An antibody Fv against a bacterial metallophosphoesterase family protein

The target, possibly a single domain of the full protein: MKIVHTADWHLGRILNGKSLLEDQSYILEQFIEAMREERPDVIVIAGDLYDTSYPNKNAIKLLEQTIDTLNLEMNIPFIIL

The starting antibody: VH: QVQLQQSGPGLVKPSGTLSLTCAVSGASISDGYYWSWVRQSPGRGLEWIGGIDFLLKTHYSPSLKSRVTMSVDQPKNQFSLHLTSVTAADTAVYYCARGDEDSSYWGQGTLVTVSS VL: DIQLTQSPSSLSVSVGDRVTITCRASQAIGDDLAWYQQKPGKAPKLLLYAARSLASGVPSRFSGSGSGTDFTLTISSLQPEDFATYYCQHRGKLPFFGGGTKVEIK

Predicted complex (target, then binder):
Amino acid sequence: MKIVHTADWHLGRILNGKSLLEDQSYILEQFIEAMREERPDVIVIAGDLYDTSYPNKNAIKLLEQTIDTLNLEMNIPFIIL
Amino acid sequence: QVQLQQSGPGLVKPSGTLSLTCAVSGASISDGYYWSWVRQSPGRGLEWIGGIDFLLKTHYSPSLKSRVTMSVDQPKNQFSLHLTSVTAADTAVYYCARGDEDSSYWGQGTLVTVSS
Amino acid sequence: DIQLTQSPSSLSVSVGDRVTITCRASQAIGDDLAWYQQKPGKAPKLLLYAARSLASGVPSRFSGSGSGTDFTLTISSLQPEDFATYYCQHRGKLPFFGGGTKVEIK
């Protein structure tokens, strides 16, 4: 059984007046490619996916697209702690 | 057009349970928003009670946590507030709200009076 | 828990005045602060998010500044419709409000 453990994505974080979402999209694309290679049986996310209760719509879309790719297309179960 | 319509009794006896429902139209409760309850006592400011985040996880204000629950009825597109063991200090206008990064929508407000 | 302290608690001002309201967080919160306007008998209305970004339909006389712990809402030239109570809110996991600042006619 292979488990991938990831944490603290902080989607949609703004630093010094700039959204980090474009950088996060690039990193998540690389994470998806790593999961294609590793082929784990489950992905566990620990820590905060977001810093805020009020996320922007683009951050939600990025999360949904990432989960859809990993869970629905690649058939990898997701556990969010 | 998103609308939040509140319902529930405006008078509750001491030690009873305050129960309010927020019916949502123009959006789905499962649509990745923050769904919350906020109250405002006479002569006081806004107090966040609790909310349901975009992952459908519920968070409560620490000061109310032992007495409060929130629930979602996805088929009816509604979310509800229950506050137990009420006292006169719980007399307030109660609002339900939906929020995201750059917008907020609020119910009409419900004055709940705790009195015998 | 992050506490927000607004000052002043109230202001007596005239139409055309520049109004400045402050909000201080007990810990650094980055830019994760919103401002709301509330008129008597009405629900609050979002004015600013991310410390300084205007919500849709909000006039440009409203502006926000600050980051970390110290935040400011400014009304550059007060209009009659701006007499209201203003609240800051930390948009974190426990989104507490500040105590409010009432802006009244002098």

The site centred on the target's loop from G47 to N56, bordered by helical K57, I60, L63, E64 and I67 and by I80 and L81. Antibody residues carry H: or L: for the heavy or light chain, numbered sequentially along each; unprefixed residues are the target's. At the start, CDR-L3 hydrogen-bonded to T52, S53 and Y54 and formed a salt bridge with D48, CDR-H3 bonded to the backbone of Y54 and P55, and CDR-H2 covered L49, Y50 and L63. All structures and binding changes here were computed, not measured.

Step 1 was H:H59→F, in CDR-H2. Carrying it, the antibody was predicted to bind about as well as the starting design, which remained the current lead. The histidine had no steady contact, and the phenylalanine only grazed Y50, while H:L55 lost its contact with L49. The more hydrophobic ring found little to bury itself against.

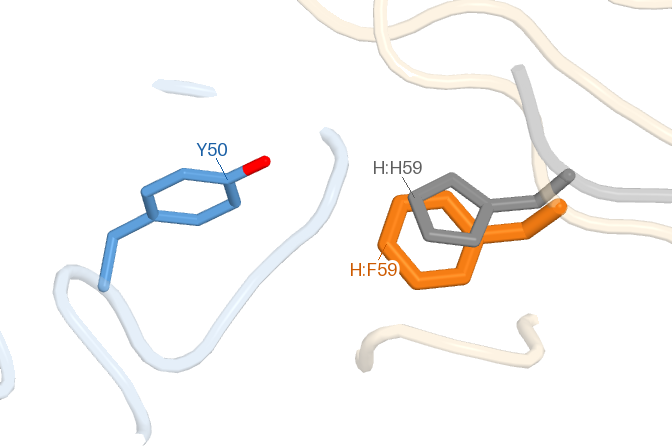
H:H59→F beside Y50, with the old side chain in gray, the new one in orange and target residues in blue. Only one of the repeated predictions is pictured each time, with dashes for its possible hydrogen bonds; only those that persist from model to model count as bonds in the text.

Step 2 combined H:G99→A in CDR-H3 with L:P95→A in CDR-L3. Against the current lead, predicted binding was weaker. The glycine had lightly touched Y54 and the proline had rested against it, but the variant could not be placed reliably on the target. Both swaps altered the surroundings of that tyrosine, and their effects could not be separated.

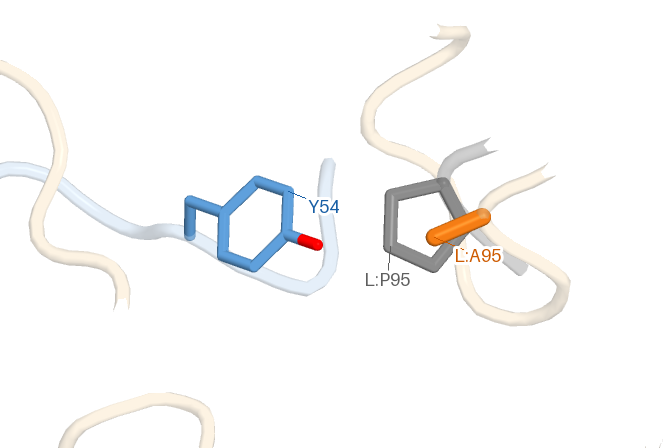
L:P95→A next to Y54.

Step 3 paired H:E101→W with L:R52→K, and the computed verdict was detrimental. H:E101 had made backbone hydrogen bonds with Y54 and P55 and lain against N56, whereas L:R52, in CDR-L2, had no lasting contact. No dependable pose emerged. A bulky indole disturbing the backbone pairing was a plausible cause, though neither swap was tried alone.

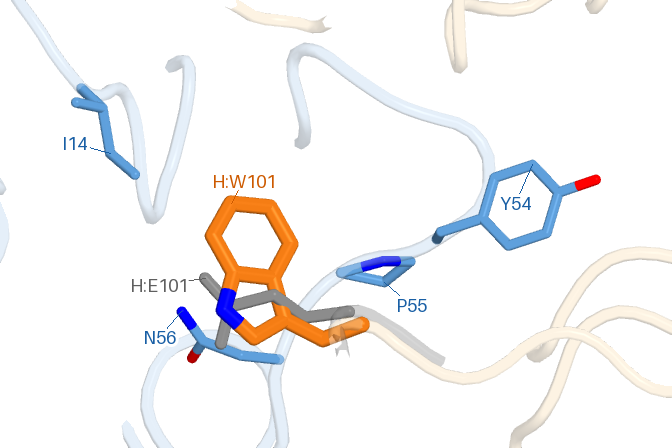
H:E101→W with I14, Y54, P55 and N56.

Step 4 exchanged two CDR-H3 acids, H:D100→E and H:E101→D. Recognition was expected to continue essentially unaltered, so the lead stayed. H:E100 brushed Y54 and P55 just as the aspartate had. H:D101 kept the backbone bond with P55 and lost the one with Y54, but lay against P55 and N56 and hydrogen-bonded to N56, apparently an even trade.

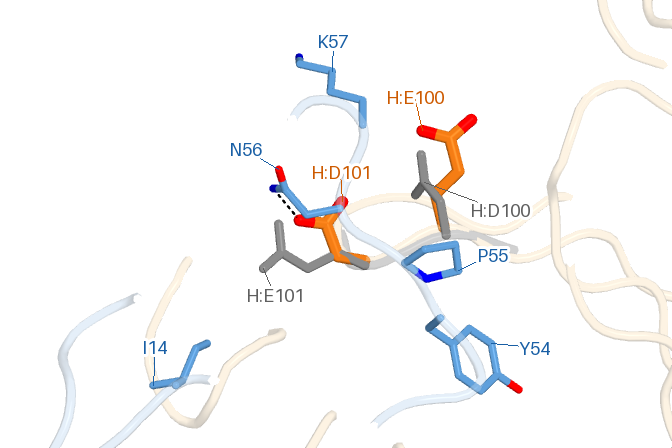
H:D100→E and H:E101→D near Y54, P55, N56 and K57.

Step 5 introduced H:L55→Q and L:R91→S. The variant looked, in the model, like a far worse binder than the current lead, and its placement was uncertain. H:L55 had covered L49, a hydrophobic partner poorly suited to a polar amide. L:R91 had bonded through its backbone to T52 and S53 and leaned on Y54, which a short serine would struggle to cover. Either loss could have mattered.

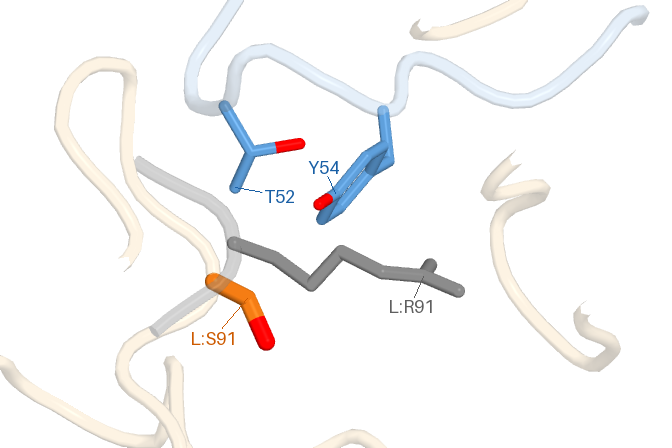
L:R91→S beside T52 and Y54.

Step 6 tried H:L55→F alone. With it, the modelled interaction roughly matched that of the current lead, and the swap was not kept. Where leucine had met only L49, phenylalanine also reached L63, I67 and I80. Elsewhere L:K93 settled against D48, and H:F54 lost contact with P55. The hydrophobic patch accommodated a larger residue, but wider contact brought no clear advantage.

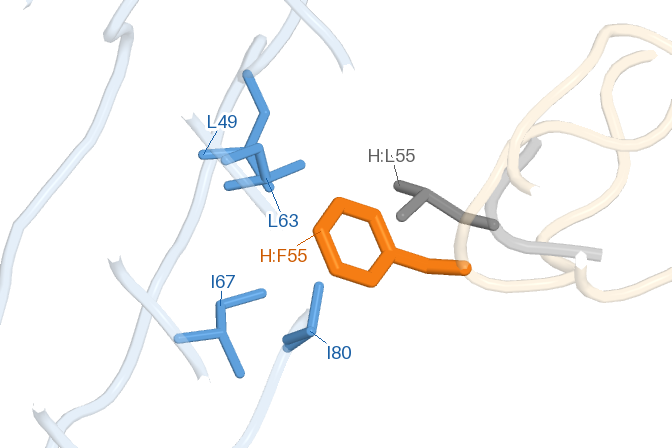
H:L55→F among L49, L63, I67 and I80.

Step 7 joined H:F54→Y to H:D100→E. Predicted binding was stronger, and this variant became the current lead. H:F54 had lain against Y50, P55 and L63; the tyrosine lay against L49 and Y50, and H:Y33 gained contact with I60. H:L55 left L49, L:Q89 stopped pressing on Y54, and L:R91 lost its bond to T52. The acid at H:100 remained peripheral, making the tyrosine the likelier contributor, although it was not tested by itself.

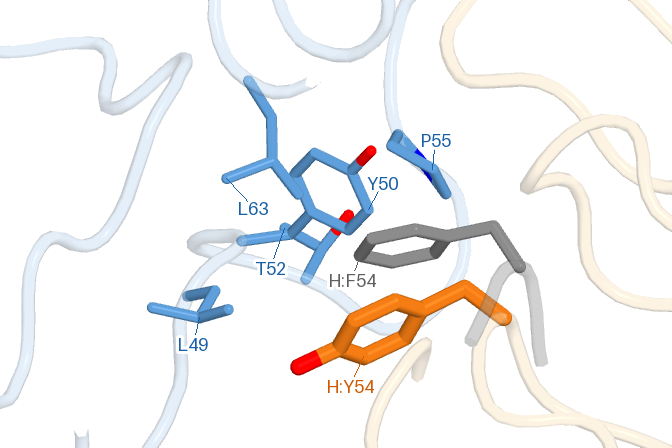
H:F54→Y with L49, Y50, T52, P55 and L63.

Step 8 combined H:L56→G with H:H59→F, both in CDR-H2. The computed effect was inconsequential, and neither was carried forward. H:56 made no steady contact before or after, and H:F59 merely skimmed D48, yet the pose shifted. The backbone of H:G32 gained hydrogen bonds to Y50 and E64, while H:D31 came close to the like charge of E64. H:Y34 lost contact with Y54, and H:Y54 with L49 and Y50. Gains and losses seemed to cancel.

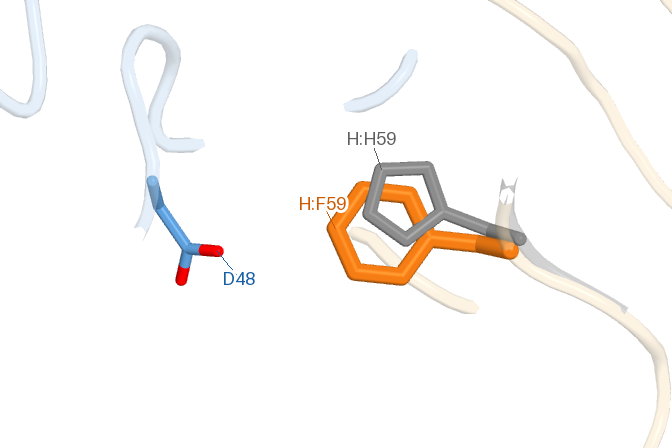
H:H59→F near D48, with the old binder laid onto the new pose.

Step 9 tested H:G99→A by itself. Recognition was predicted to deteriorate. The glycine had sat at the edge of Y54, and with alanine there the model settled on no trustworthy pose. In this lead, even one methyl group may have crowded the tyrosine or constrained CDR-H3 unfavorably.

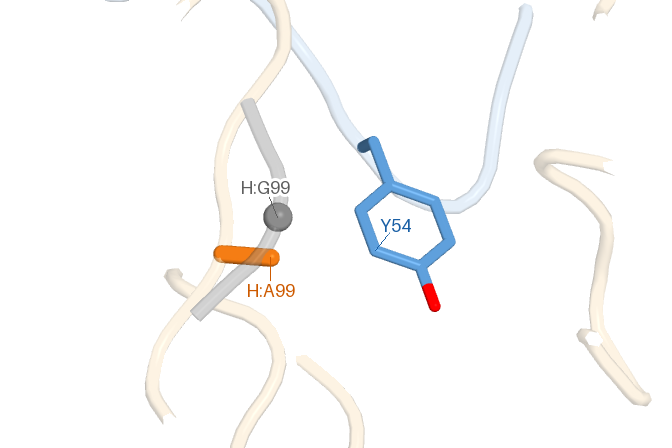
H:G99→A beside Y54.

Step 10 made H:G99→S and H:E101→D. The variant was predicted to be a much poorer binder than the current lead, with no reliable placement. The original residues had touched Y54 and paired with the backbone of Y54 and P55, respectively. Since H:D101 had been tolerated in step 4, suspicion fell on the serine and its hydroxyl beside the ring, though the background differed.

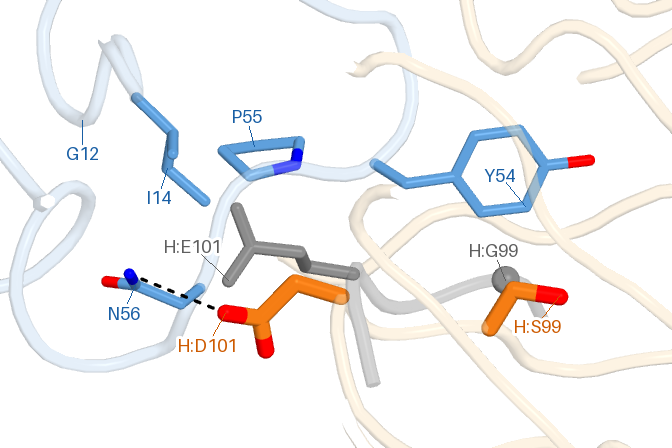
H:G99→S and H:E101→D with G12, I14, Y54, P55 and N56.

Step 11 brought H:D31→F in CDR-H1 together with L:R91→V. Carrying both, the antibody formed a far weaker predicted interaction, of uncertain geometry. H:D31 had only brushed I60 and E64, while L:R91 had paired with the S53 backbone and rested on Y54. A short, branched valine might have spoiled both roles, but the new phenylalanine could not be cleared.

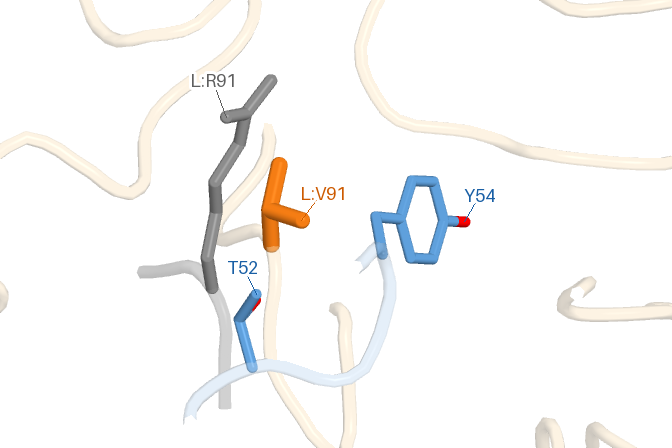
L:R91→V near T52 and Y54.

Step 12 was H:Y34→D with L:K93→E. Relative to the current lead, modelled binding was far weaker, and no convincing pose was found. H:Y34 had covered S53 and Y54, and L:K93 had formed the salt bridge with D48. The pair removed an aromatic surface and put an acid where a base had faced the target's aspartate, and either could explain the drop.

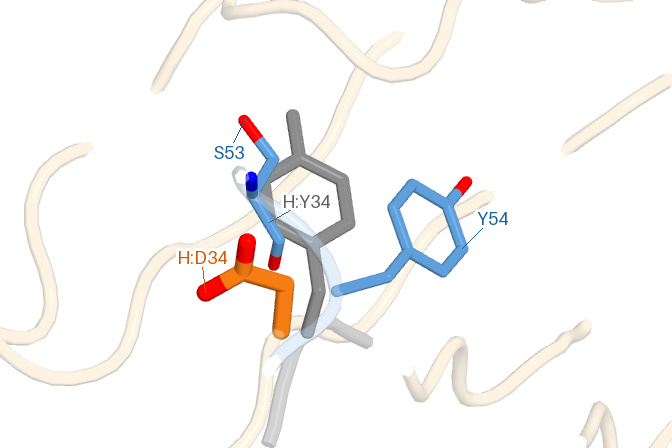
H:Y34→D beside S53 and Y54, with the variant laid onto the earlier design's pose.

Step 13 combined H:L56→G with H:G99→A. The computed verdict was beneficial, and the pair entered the current lead. H:G56 still had no steady contact, but H:A99 now sat against Y54, which glycine had only grazed. The pose shifted much as in step 8: H:G32 bonded to Y50 and E64, H:D31 approached E64, H:Y34 left Y54, and H:Y54 left L49 and Y50.

Alanine alone had scored worse on this same background in step 9, so H:G56 made the difference. Both shifted variants contained it, suggesting that a more flexible CDR-H2 allowed a seating in which the methyl group fitted against Y54.

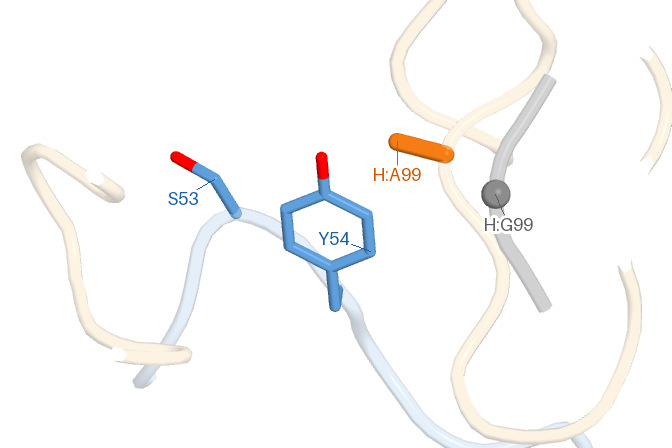
H:G99→A with S53 and Y54, the old binder laid onto the new pose.

Step 14 was H:E100→D, restoring the starting residue. Recognition was expected to improve, and the variant became the current lead. Both acids touched Y54 only marginally, so the contacts did not explain the gain.

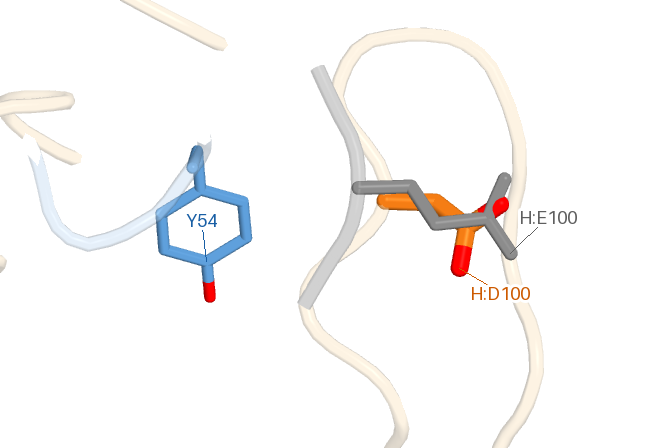
H:E100→D near Y54.

Step 15 paired H:Y33→L with L:G92→F. In the prediction, this looked like a far worse binder than the current lead, and it had no well-defined pose. H:Y33 had lain against I60, and the backbone of L:G92 had bonded to T52 and S53. A large ring could have obstructed that close approach, or leucine could have covered I60 less well.

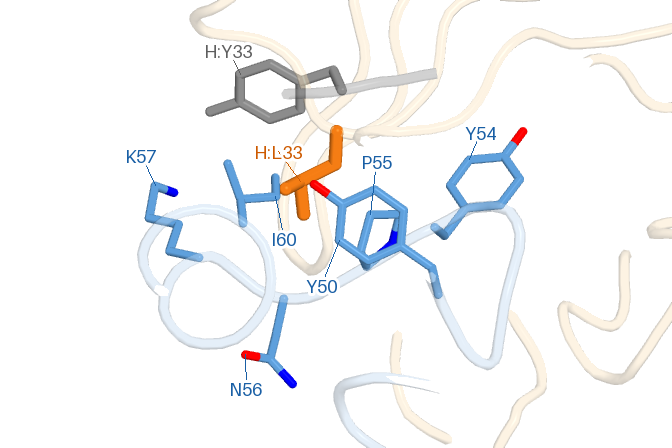
H:Y33→L with I60 and nearby Y50, Y54, P55, N56 and K57, the variant laid onto the earlier design's pose.

Step 16 made H:D31→L and L:R91→Y. With these, the predicted interaction was much weaker than that of the current lead, and the pose was unresolved. Removing the acid near E64 should have eased a repulsion, but L:R91 had bonded to T52 through its backbone and lain along Y54. A rigid ring may have been a poor substitute for that long, flexible side chain, though neither swap was isolated.

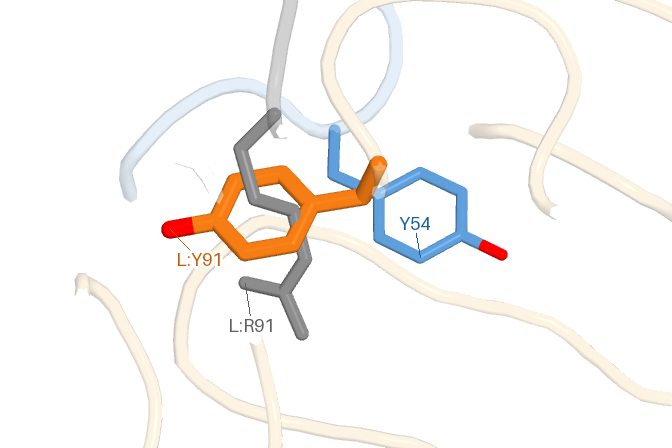
L:R91→Y beside Y54.

The best design was the one from step 14. It differed from the start by H:F54→Y, H:L56→G and H:G99→A, and was predicted to bind far better, with a confidently modelled interface.

Its sequence: VH: QVQLQQSGPGLVKPSGTLSLTCAVSGASISDGYYWSWVRQSPGRGLEWIGGIDYLGKTHYSPSLKSRVTMSVDQPKNQFSLHLTSVTAADTAVYYCARADEDSSYWGQGTLVTVSS VL: DIQLTQSPSSLSVSVGDRVTITCRASQAIGDDLAWYQQKPGKAPKLLLYAARSLASGVPSRFSGSGSGTDFTLTISSLQPEDFATYYCQHRGKLPFFGGGTKVEIK

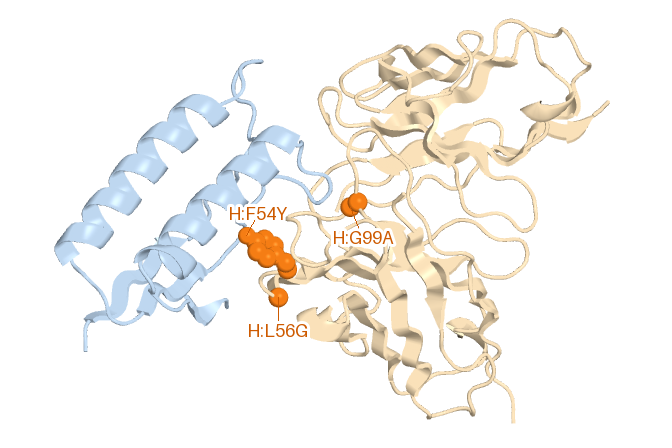
The whole final complex, with the target in pale blue, the binder in pale orange and side chains that differ from the start as orange spheres.

Overall, the predictions favored a close fit around target Y54, supplied by L:Q89 with its hydrogen bond, L:R91, L:P95 and H:A99. The alanine helped only alongside glycine at H:56. They also favored keeping L:G92 small for backbone bonding to T52 and S53, and complementary charges, with L:K93 facing D48 and H:D102 facing K57. On the heavy chain, the aromatic H:Y33 covered I60, H:Y34 covered Y50 and S53, and hydrophobic H:L55 met I67 and I80. Polar contacts came from H:G32 to Y50 and E64 and from H:K57 to the backbone of G47 and L81. An acid suited H:101 beside N56, and aspartate was preferred at H:100 in the final background.

The predictions argued against replacing L:R91, since serine, valine and tyrosine all appeared in far poorer variants, though always with a second swap. With the same caveat, they discouraged bulk at L:92 or H:101, serine at H:99, a polar residue at H:55, and acids at H:34 or L:93. Phenylalanine at H:55 or H:59 offered no clear predicted gain. The repulsion between H:D31 and E64 remained open, because H:31 was never changed without L:R91.